Designing a helical minibinder for pyridoxamine 5'-phosphate oxidase

A surface built largely from β-strands, with nonpolar side chains scattered among charged and polar ones, poses an awkward problem: a binder must cover the greasy patches without stranding polar groups away from water. Here that surface belongs to pyridoxamine 5'-phosphate oxidase from Actinopolymorpha, and the binder has three helices.

Target sequence, possibly a single domain: MSHNQQAVELSQAECLHLLNETFTGRVVHTHNALPEVEPVAYVMVGTSAVVRTAPGSSLANTLDQTIVAFEVDSVSSDLCDGWTVTGVGSAVLVTDPCRYLAGHSLPPAWKDGDETSAFVRIRLQLVHGRRLTTRPATVPAGADGVETAPAAWLWTELP

Starting binder: SRRDEEFLEAARRLARANLQYVRAQGEGVSTKMLRRIVRDLKQVIEAIRKRFPDSPLGRRVVRFAEAVAREAERRLAR

Backbone model:
């Protein structure tokens, strides 16, 4: 009988490829002395994730000059396959967004952008990821709390 | 509770990101950034201790965050 999930480590190239095919993710950062997770829209520019912040949001200033984790994942519509990619890097406010973004392929909505929007560039200095494959559901492992769940992100990677 | 676990998970991910950054940058991490890391992690540790004093998961996250903060502090003392 197969277990529920297996995780296969993704190469750097596979991680960057998946990040280029996805346009929403999450930023993990500190705000007012508390850890926060913020959903963001982004595009890849080289090895950087460029994040558009909501109009009127203080998020861009909060992220500027900080270290963040940048996380993206996807699950297939049948819930049998998925992947996660985490990047780590420094976030910097884009000081001339029109000039910076003019030389890059961007979503059309960003080019029409509200001038109150700000952009943050996250230089991804590390990326790592995993592909997850669910075994057939006929195994009753879920009833017993399967230890092979992807909780590895939570506690098994670090001391 | 679910909210407790989400807070602790976010704290762990934050501490991990800071450790990975410090290790990847090596001696290139600025003093300003190291001080920011120490400040942020100590604040998160304090928040966990106040909000989750009896949580085994909270204690594990605190231990990890403390180790990262100590690494940054050692580099500041050079």
């Amino acid at each position: 009988m197969s277990h529920n999930q297996q995780a296969v480590e993704l190469s750097q190239a596979e991680c960057l490829h998946l990040l280029n095919e996805t346009f929403t993710g999450r930023v993990v950062h500190t705000h007012n002395a508390l850890p926060e997770v913020e959903p963001v829209a982004y595009v890849m520019v080289g090895t950087s994730a460029v994040v558009r912040t909501a109009p009127g949001s203080s998020l861009a200033n909060t992220l500027d000059q900080t270290i963040v984790a940048f996380e993206v994942d996807s699950v297939s519509s049948d819930l049998c396959d998925g992947w996660t990619v985490t990047g780590v890097g420094s976030a910097v406010l884009v000081t001339d967004p029109c000039r910076y973004l003019a030389g890059h392929s961007l979503p059309p909505a960003w080019k029409d952008g509200d001038e109150t929007s700000a952009f943050v560039r996250i230089r991804l200095q590390l990326v790592h990821g995993r592909r997850l494959t669910t075994r057939p559901a006929t195994v009753p492992a879920g009833a017993d709390g399967v230890e092979t769940a992807p909780a590895a992100w939570l506690w098994t990677e670090l001391p | 509770s679910r909210r407790d676990e989400e807070f602790l998970e976010a704290a762990r991910r934050l501490a991990r990101a800071n450790l990975q950054y410090v290790r990847a940058q090596g001696e290139g991490v600025s003093t300003k950034m190291l001080r920011r890391i120490v400040r942020d992690l100590k604040q998160v540790i304090e928040a966990i201790r106040k909000r989750f004093p009896d949580s085994p998961l909270g204690r594990r996250v605190v231990r990890f965050a403390e180790a990262v903060a100590r690494e940054a502090e050692r580099r500041l003392a050079r």

All structures and effects come from comparing computer-predicted interfaces, and nothing is measured. Each round modifies the running best, which changes only when a variant outperforms it.

Binder Val61, in helix 3, has no steady contact with the target, so what does methionine in its place do? It is predicted to weaken binding greatly, and the binder cannot be placed reliably. The longer side chain may disturb the packing of the binder's own helices.

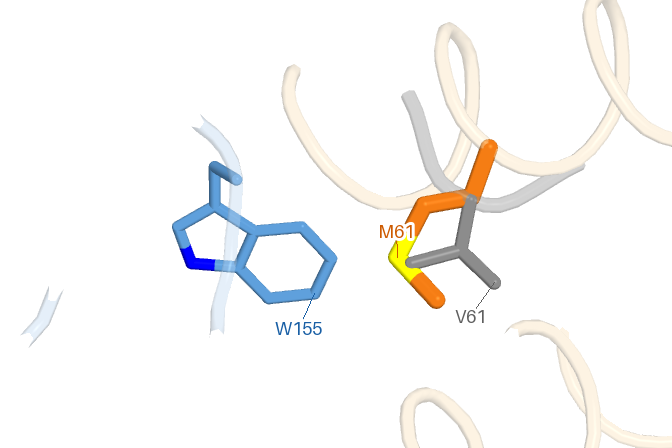
Methionine in place of Val61, overlaid on the earlier pose near target Trp155, with the old side chain gray, the new one orange and target residues blue. Dashes in these pictures mark polar contacts in a single prediction; the text follows the consensus of the predictions, so the two can differ.

What about glutamate in place of Gln25, a helix 1 residue that grazes target Gln125? The modelled interface is essentially unchanged. Glutamate rests more fully against Gln125, apparently to no benefit, and glutamine stays.

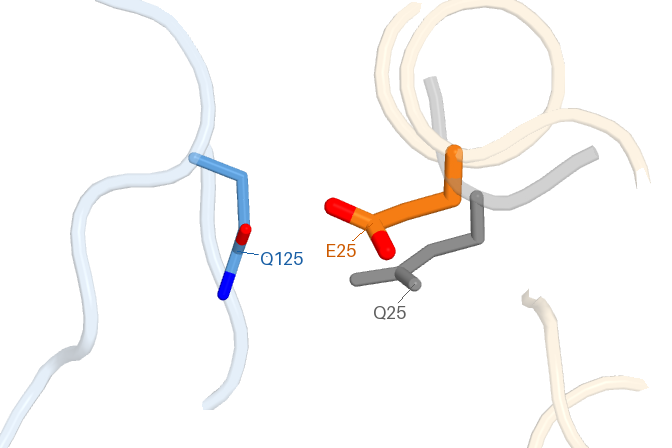
Glutamate in place of Gln25, with target Gln125.

Binder Ala17, midway along helix 1, sits against target Ala69 and Val88. How does proline fare there? The modelled interface deteriorates sharply, leaving no dependable pose. Proline lacks a backbone hydrogen-bond donor and probably distorts the helix where it meets the target.

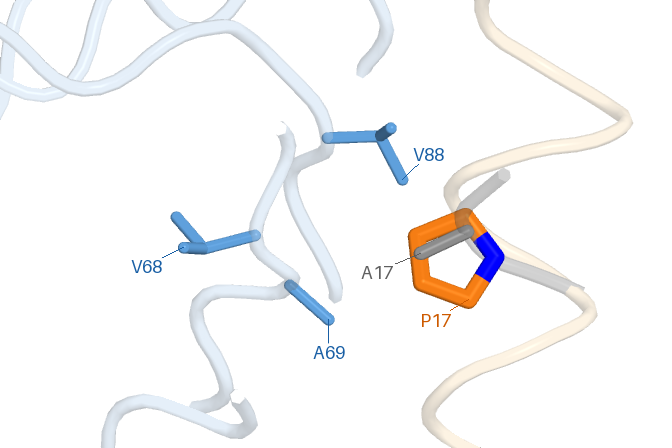
Proline in place of Ala17, with target Val68, Ala69 and Val88.

What follows from phenylalanine in place of Arg60, a helix 3 residue with no lasting target contact? Predicted binding weakens, and the pose becomes uncertain. Contacts do not explain this, though trading a charge for an oily ring may unsettle the binder's surface.

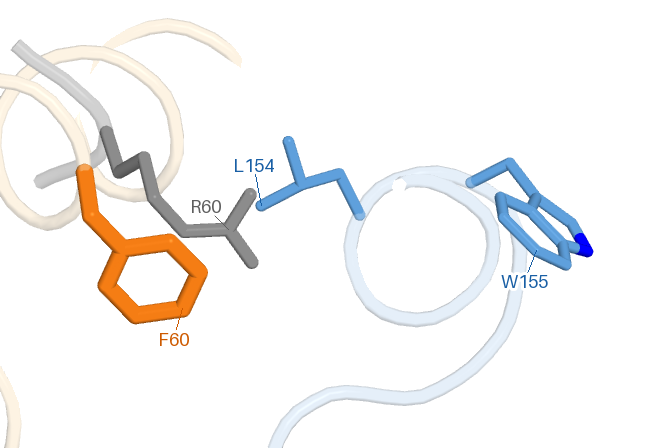
Phenylalanine in place of Arg60, with target Leu154 and Trp155.

Binder Phe7 lies against target Leu34 and Pro35, and Ala10 against Pro35, while Arg12 has no regular partner and Arg36 only brushes the stretch around target Gln65. What happens with serine in place of Phe7, valine in place of Ala10, glutamate in place of Arg12 and glutamine in place of Arg36? The modelled interface deteriorates, and no trustworthy pose emerges. Altered packing around Pro35 is a plausible cause, but no single substitution can be blamed.

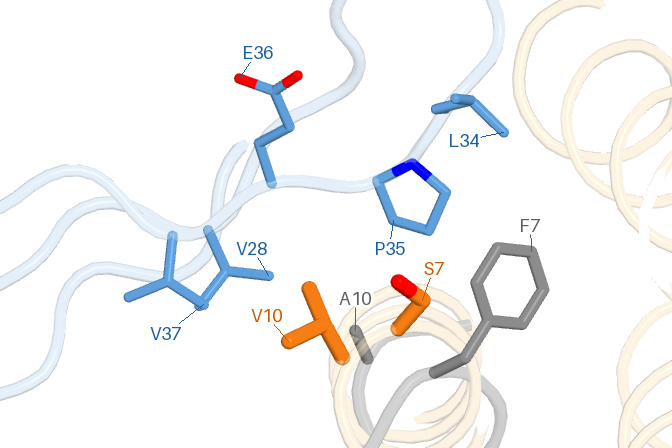
Valine in place of Ala10 and serine in place of Phe7, with target Val28, Leu34, Pro35, Glu36 and Val37.

Does serine in place of Glu9, which makes no steady target contact from helix 1, matter? It is predicted to strengthen binding, and Ser9 joins the running best. Serine finds no partner either, so contacts leave the gain unexplained; removing a negative charge may suit this acidic target.

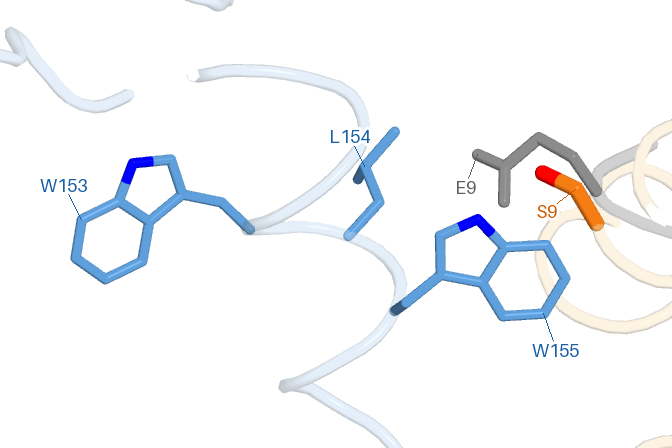
Serine in place of Glu9, with target Trp153, Leu154 and Trp155.

Binder Ala24, late in helix 1, touches target Leu126. What does histidine do in its place? The modelled interface improves, and His24 is carried forward. Histidine keeps the Leu126 contact, although binder Gln20 slips off target Val88. The ring probably covers more of the leucine while offering polar atoms to its surroundings.

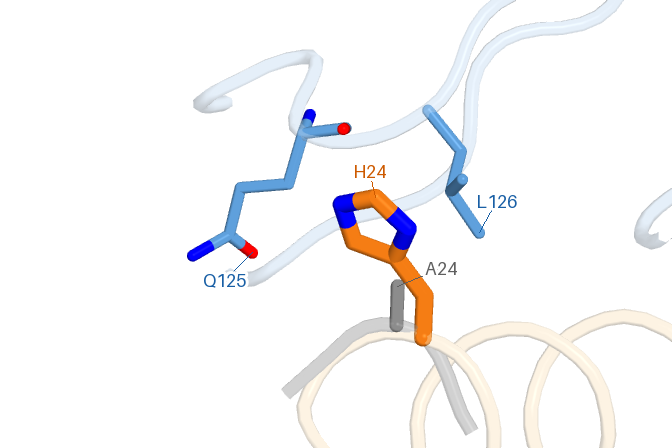
Histidine in place of Ala24, with target Gln125 and Leu126.

How does the binder respond to glutamate in place of Leu19, a helix 1 residue clear of the target? Binding is predicted to weaken. Glutamate makes no contact itself, but binder Tyr21 gains a hydrogen bond to target Gln125 and binder Val44 loses target Pro35. The leucine may help hold the helices in position.

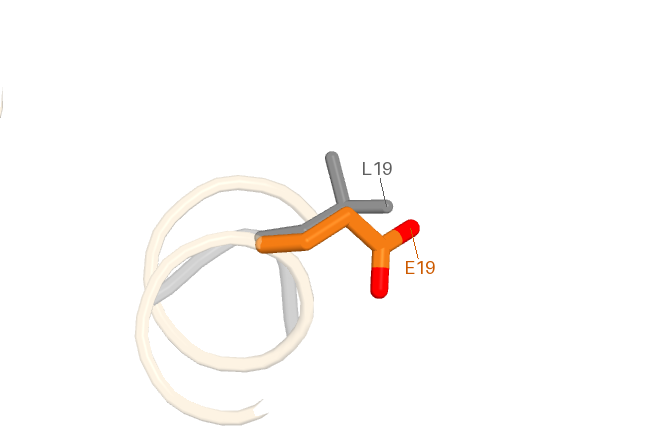
Glutamate in place of Leu19, with the old binder overlaid on the new pose and no target residue near enough to draw.

Binder Gln25 still just reaches target Gln125, so what does glutamate in its place do now that Ser9 and His24 are present? The modelled interface deteriorates badly. Glutamate has no steady partner and the binder shifts, gaining contacts with target Val37, Gln125 and His128 while its Leu14, Ala17 and Tyr21 lose target His29, Val88 and Ile67, respectively. Since this substitution was neutral earlier, its effect seems to depend on the surrounding sequence.

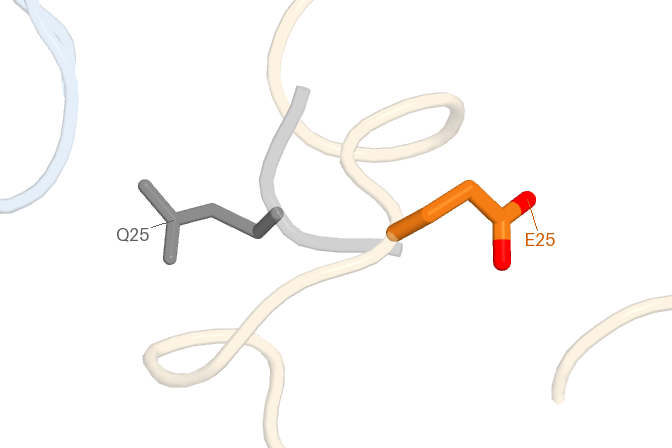
Glutamate in place of Gln25, with the old binder overlaid on the new pose and no target residue within drawing range.

What comes of isoleucine in place of Tyr21, whose ring extends from helix 1 to target Ile67 and Gly89? Predicted binding weakens greatly, with no reliable placement. A flat ring can lie over the space a glycine leaves, which the shorter, branched isoleucine probably cannot fill.

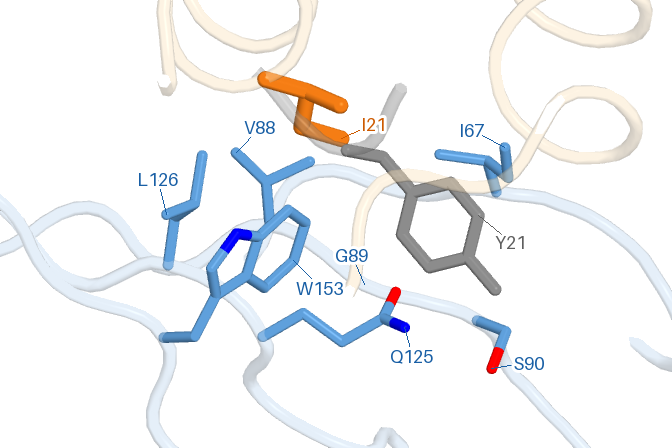
Isoleucine in place of Tyr21, with target residues including Ile67, Val88 and Gly89.

Binder Ala10 meets target Pro35, Arg12 skims Leu158, His24 meets Leu126, and Lys32 has no steady partner. What is the effect of glycine in place of Ala10, threonine in place of both Arg12 and His24, and histidine in place of Lys32? The modelled interface deteriorates severely, and the pose is in doubt. Two contact residues shrink at once, which may be responsible, but their shares cannot be separated here.

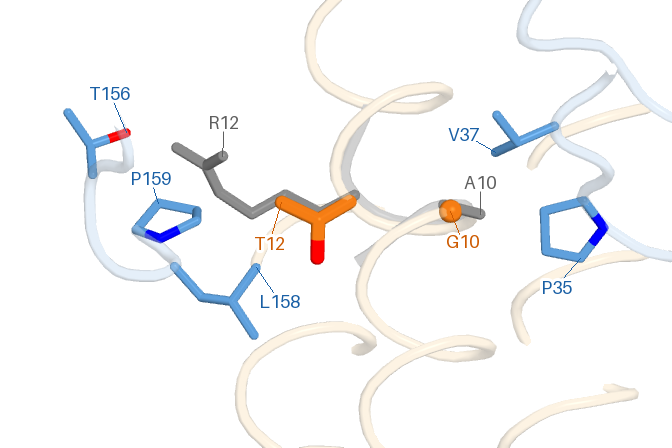
Glycine in place of Ala10 and threonine in place of Arg12, with target Pro35, Val37, Thr156, Leu158 and Pro159.

Binder Arg51, in helix 2, leans on target Leu34. How does aspartate do in its place? It is predicted to weaken binding, and the contact disappears. Arginine's long hydrocarbon stem can lie along a leucine, whereas aspartate is probably too short and polar.

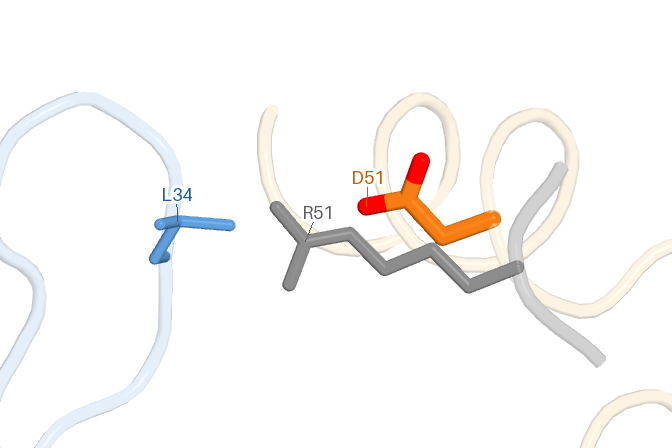
Aspartate in place of Arg51, with target Leu34.

What does glycine in place of Ala10, which touches target Pro35, do on its own? The modelled interface deteriorates steeply. Glycine only brushes target Val28, Pro35 and Val37. Alanine's methyl group likely both fills a small gap and steadies the helix, and its loss could suffice to explain the earlier combination containing Gly10.

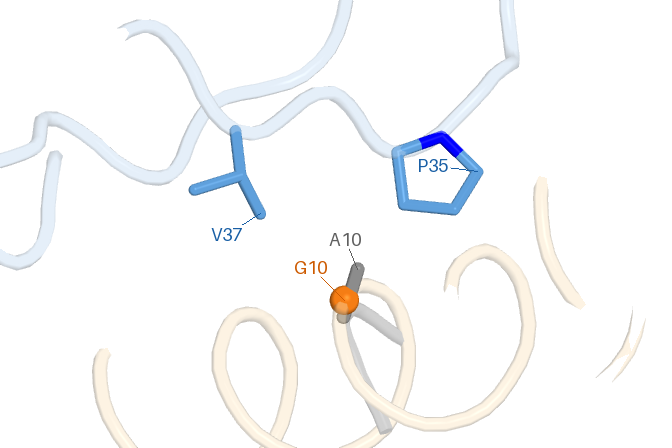
Glycine in place of Ala10, with target Pro35 and Val37.

Binder Arg16 began with a salt bridge to target Glu157 but has no steady contact in the running best. What does glutamate in its place do? Predicted binding stays about the same, and arginine remains. Glutamate is also unpartnered, suggesting that charge matters little here.

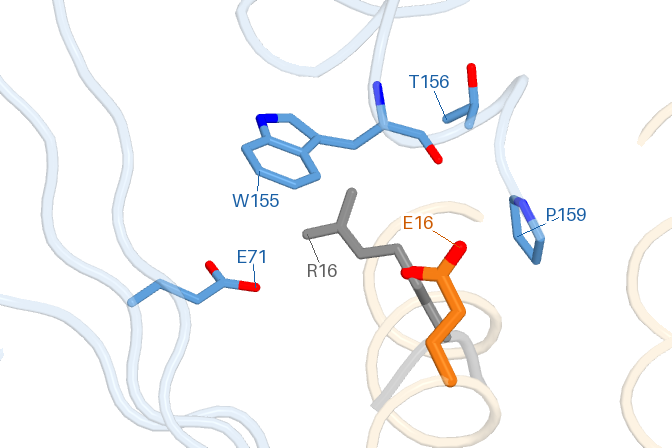
Glutamate in place of Arg16, with target Glu71, Trp155, Thr156 and Pro159.

Binder Phe7 covers target Leu34 and Pro35, His24 meets Leu126, and Arg16 and Arg23 are free of the target. What results from valine in place of Phe7, asparagine in place of Arg16, lysine in place of Arg23 and phenylalanine in place of His24? Together they are predicted to weaken binding greatly. Val7 loses Leu34 and scarcely reaches Pro35, Asn16 grazes target Thr156, Lys23 stays free, Phe24 keeps Leu126, and binder Leu14 gains target Thr30. Lost coverage at position 7 is a likely contributor, though it is not isolated.

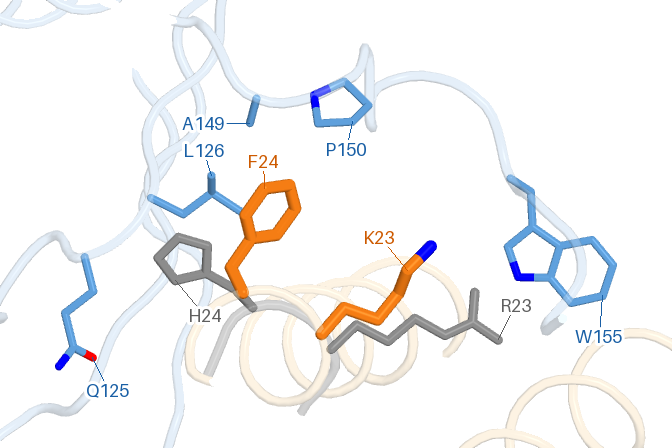
Phenylalanine in place of His24 and lysine in place of Arg23, with target residues including Gln125 and Leu126.

Binder Leu14 touches target His29, Gln20 grazes Val88 and Leu126, Val44 touches Pro35, and Lys50 has no regular partner. What happens with valine in place of Leu14, glutamate in place of Gln20, methionine in place of Val44 and arginine in place of Lys50? The modelled interface improves greatly, and all four enter the running best. Val14 contacts target His29, Thr30 and Pro35, while Glu20 lies against Leu126 and His128 and hydrogen-bonds to the latter. Met44 keeps Pro35, and Arg50 remains free. Closer seating and the new hydrogen bond may both help, but the credit belongs to the set.

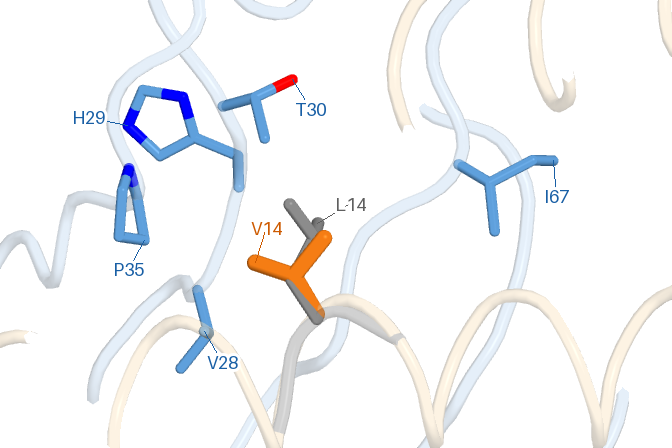
Valine in place of Leu14, with target Val28, His29, Thr30, Pro35 and Ile67.

How does glutamate fare in place of Ala11, another helix 1 neighbor of target Pro35? Predicted binding weakens drastically, and no convincing pose is found. A larger, charged side chain probably cannot fit this close nonpolar contact.

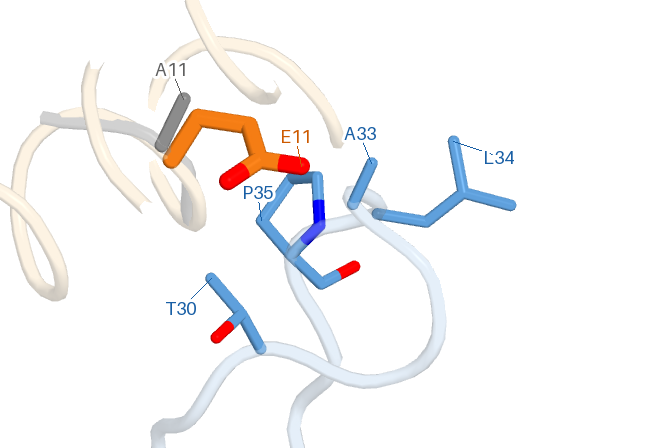
Glutamate in place of Ala11, overlaid on the earlier pose with target Thr30, Ala33, Leu34 and Pro35.

The overall best carries Ser9, Val14, Glu20, His24, Met44 and Arg50. Its interface is modelled with confidence, and it is predicted to bind far more strongly than the starting design.

Final binder: SRRDEEFLSAARRVARANLEYVRHQGEGVSTKMLRRIVRDLKQMIEAIRRRFPDSPLGRRVVRFAEAVAREAERRLAR

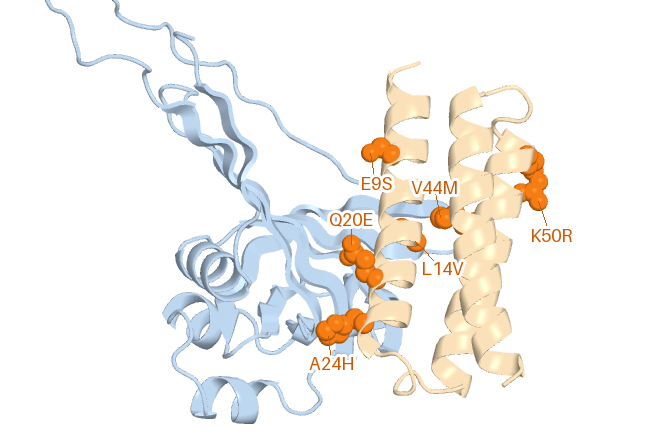
The final complex, with the target pale blue, the binder pale orange and side chains that differ from the start as orange spheres.

The predictions favor an intact helix 1 with nonpolar side chains of well-matched size. Target Leu34 and Pro35 are covered by binder Phe7, the small Ala10 and Ala11, and Val14, supported by Met44 and the long Arg51 from helix 2. Further along, the models favor small Ala17 against target Ala69 and Val88, and aromatic Tyr21 over target Ile67, Val88 and Gly89.

Polar groups complete the modelled interface: binder Arg13 pairs with target Glu71, Glu20 hydrogen-bonds to His128, and His24 and Arg36 bond to the backbones of Gln125 and Gln65, respectively. Of these, only His24 is tested alone.

The predictions disfavor glycine at binder position 10, proline at 17, isoleucine at 21, and acidic residues at 11, 19, 51 and, depending on context, 25. They also caution against assuming that residues without target contacts are free to change, since methionine at 61 and phenylalanine at 60 both weaken predicted binding.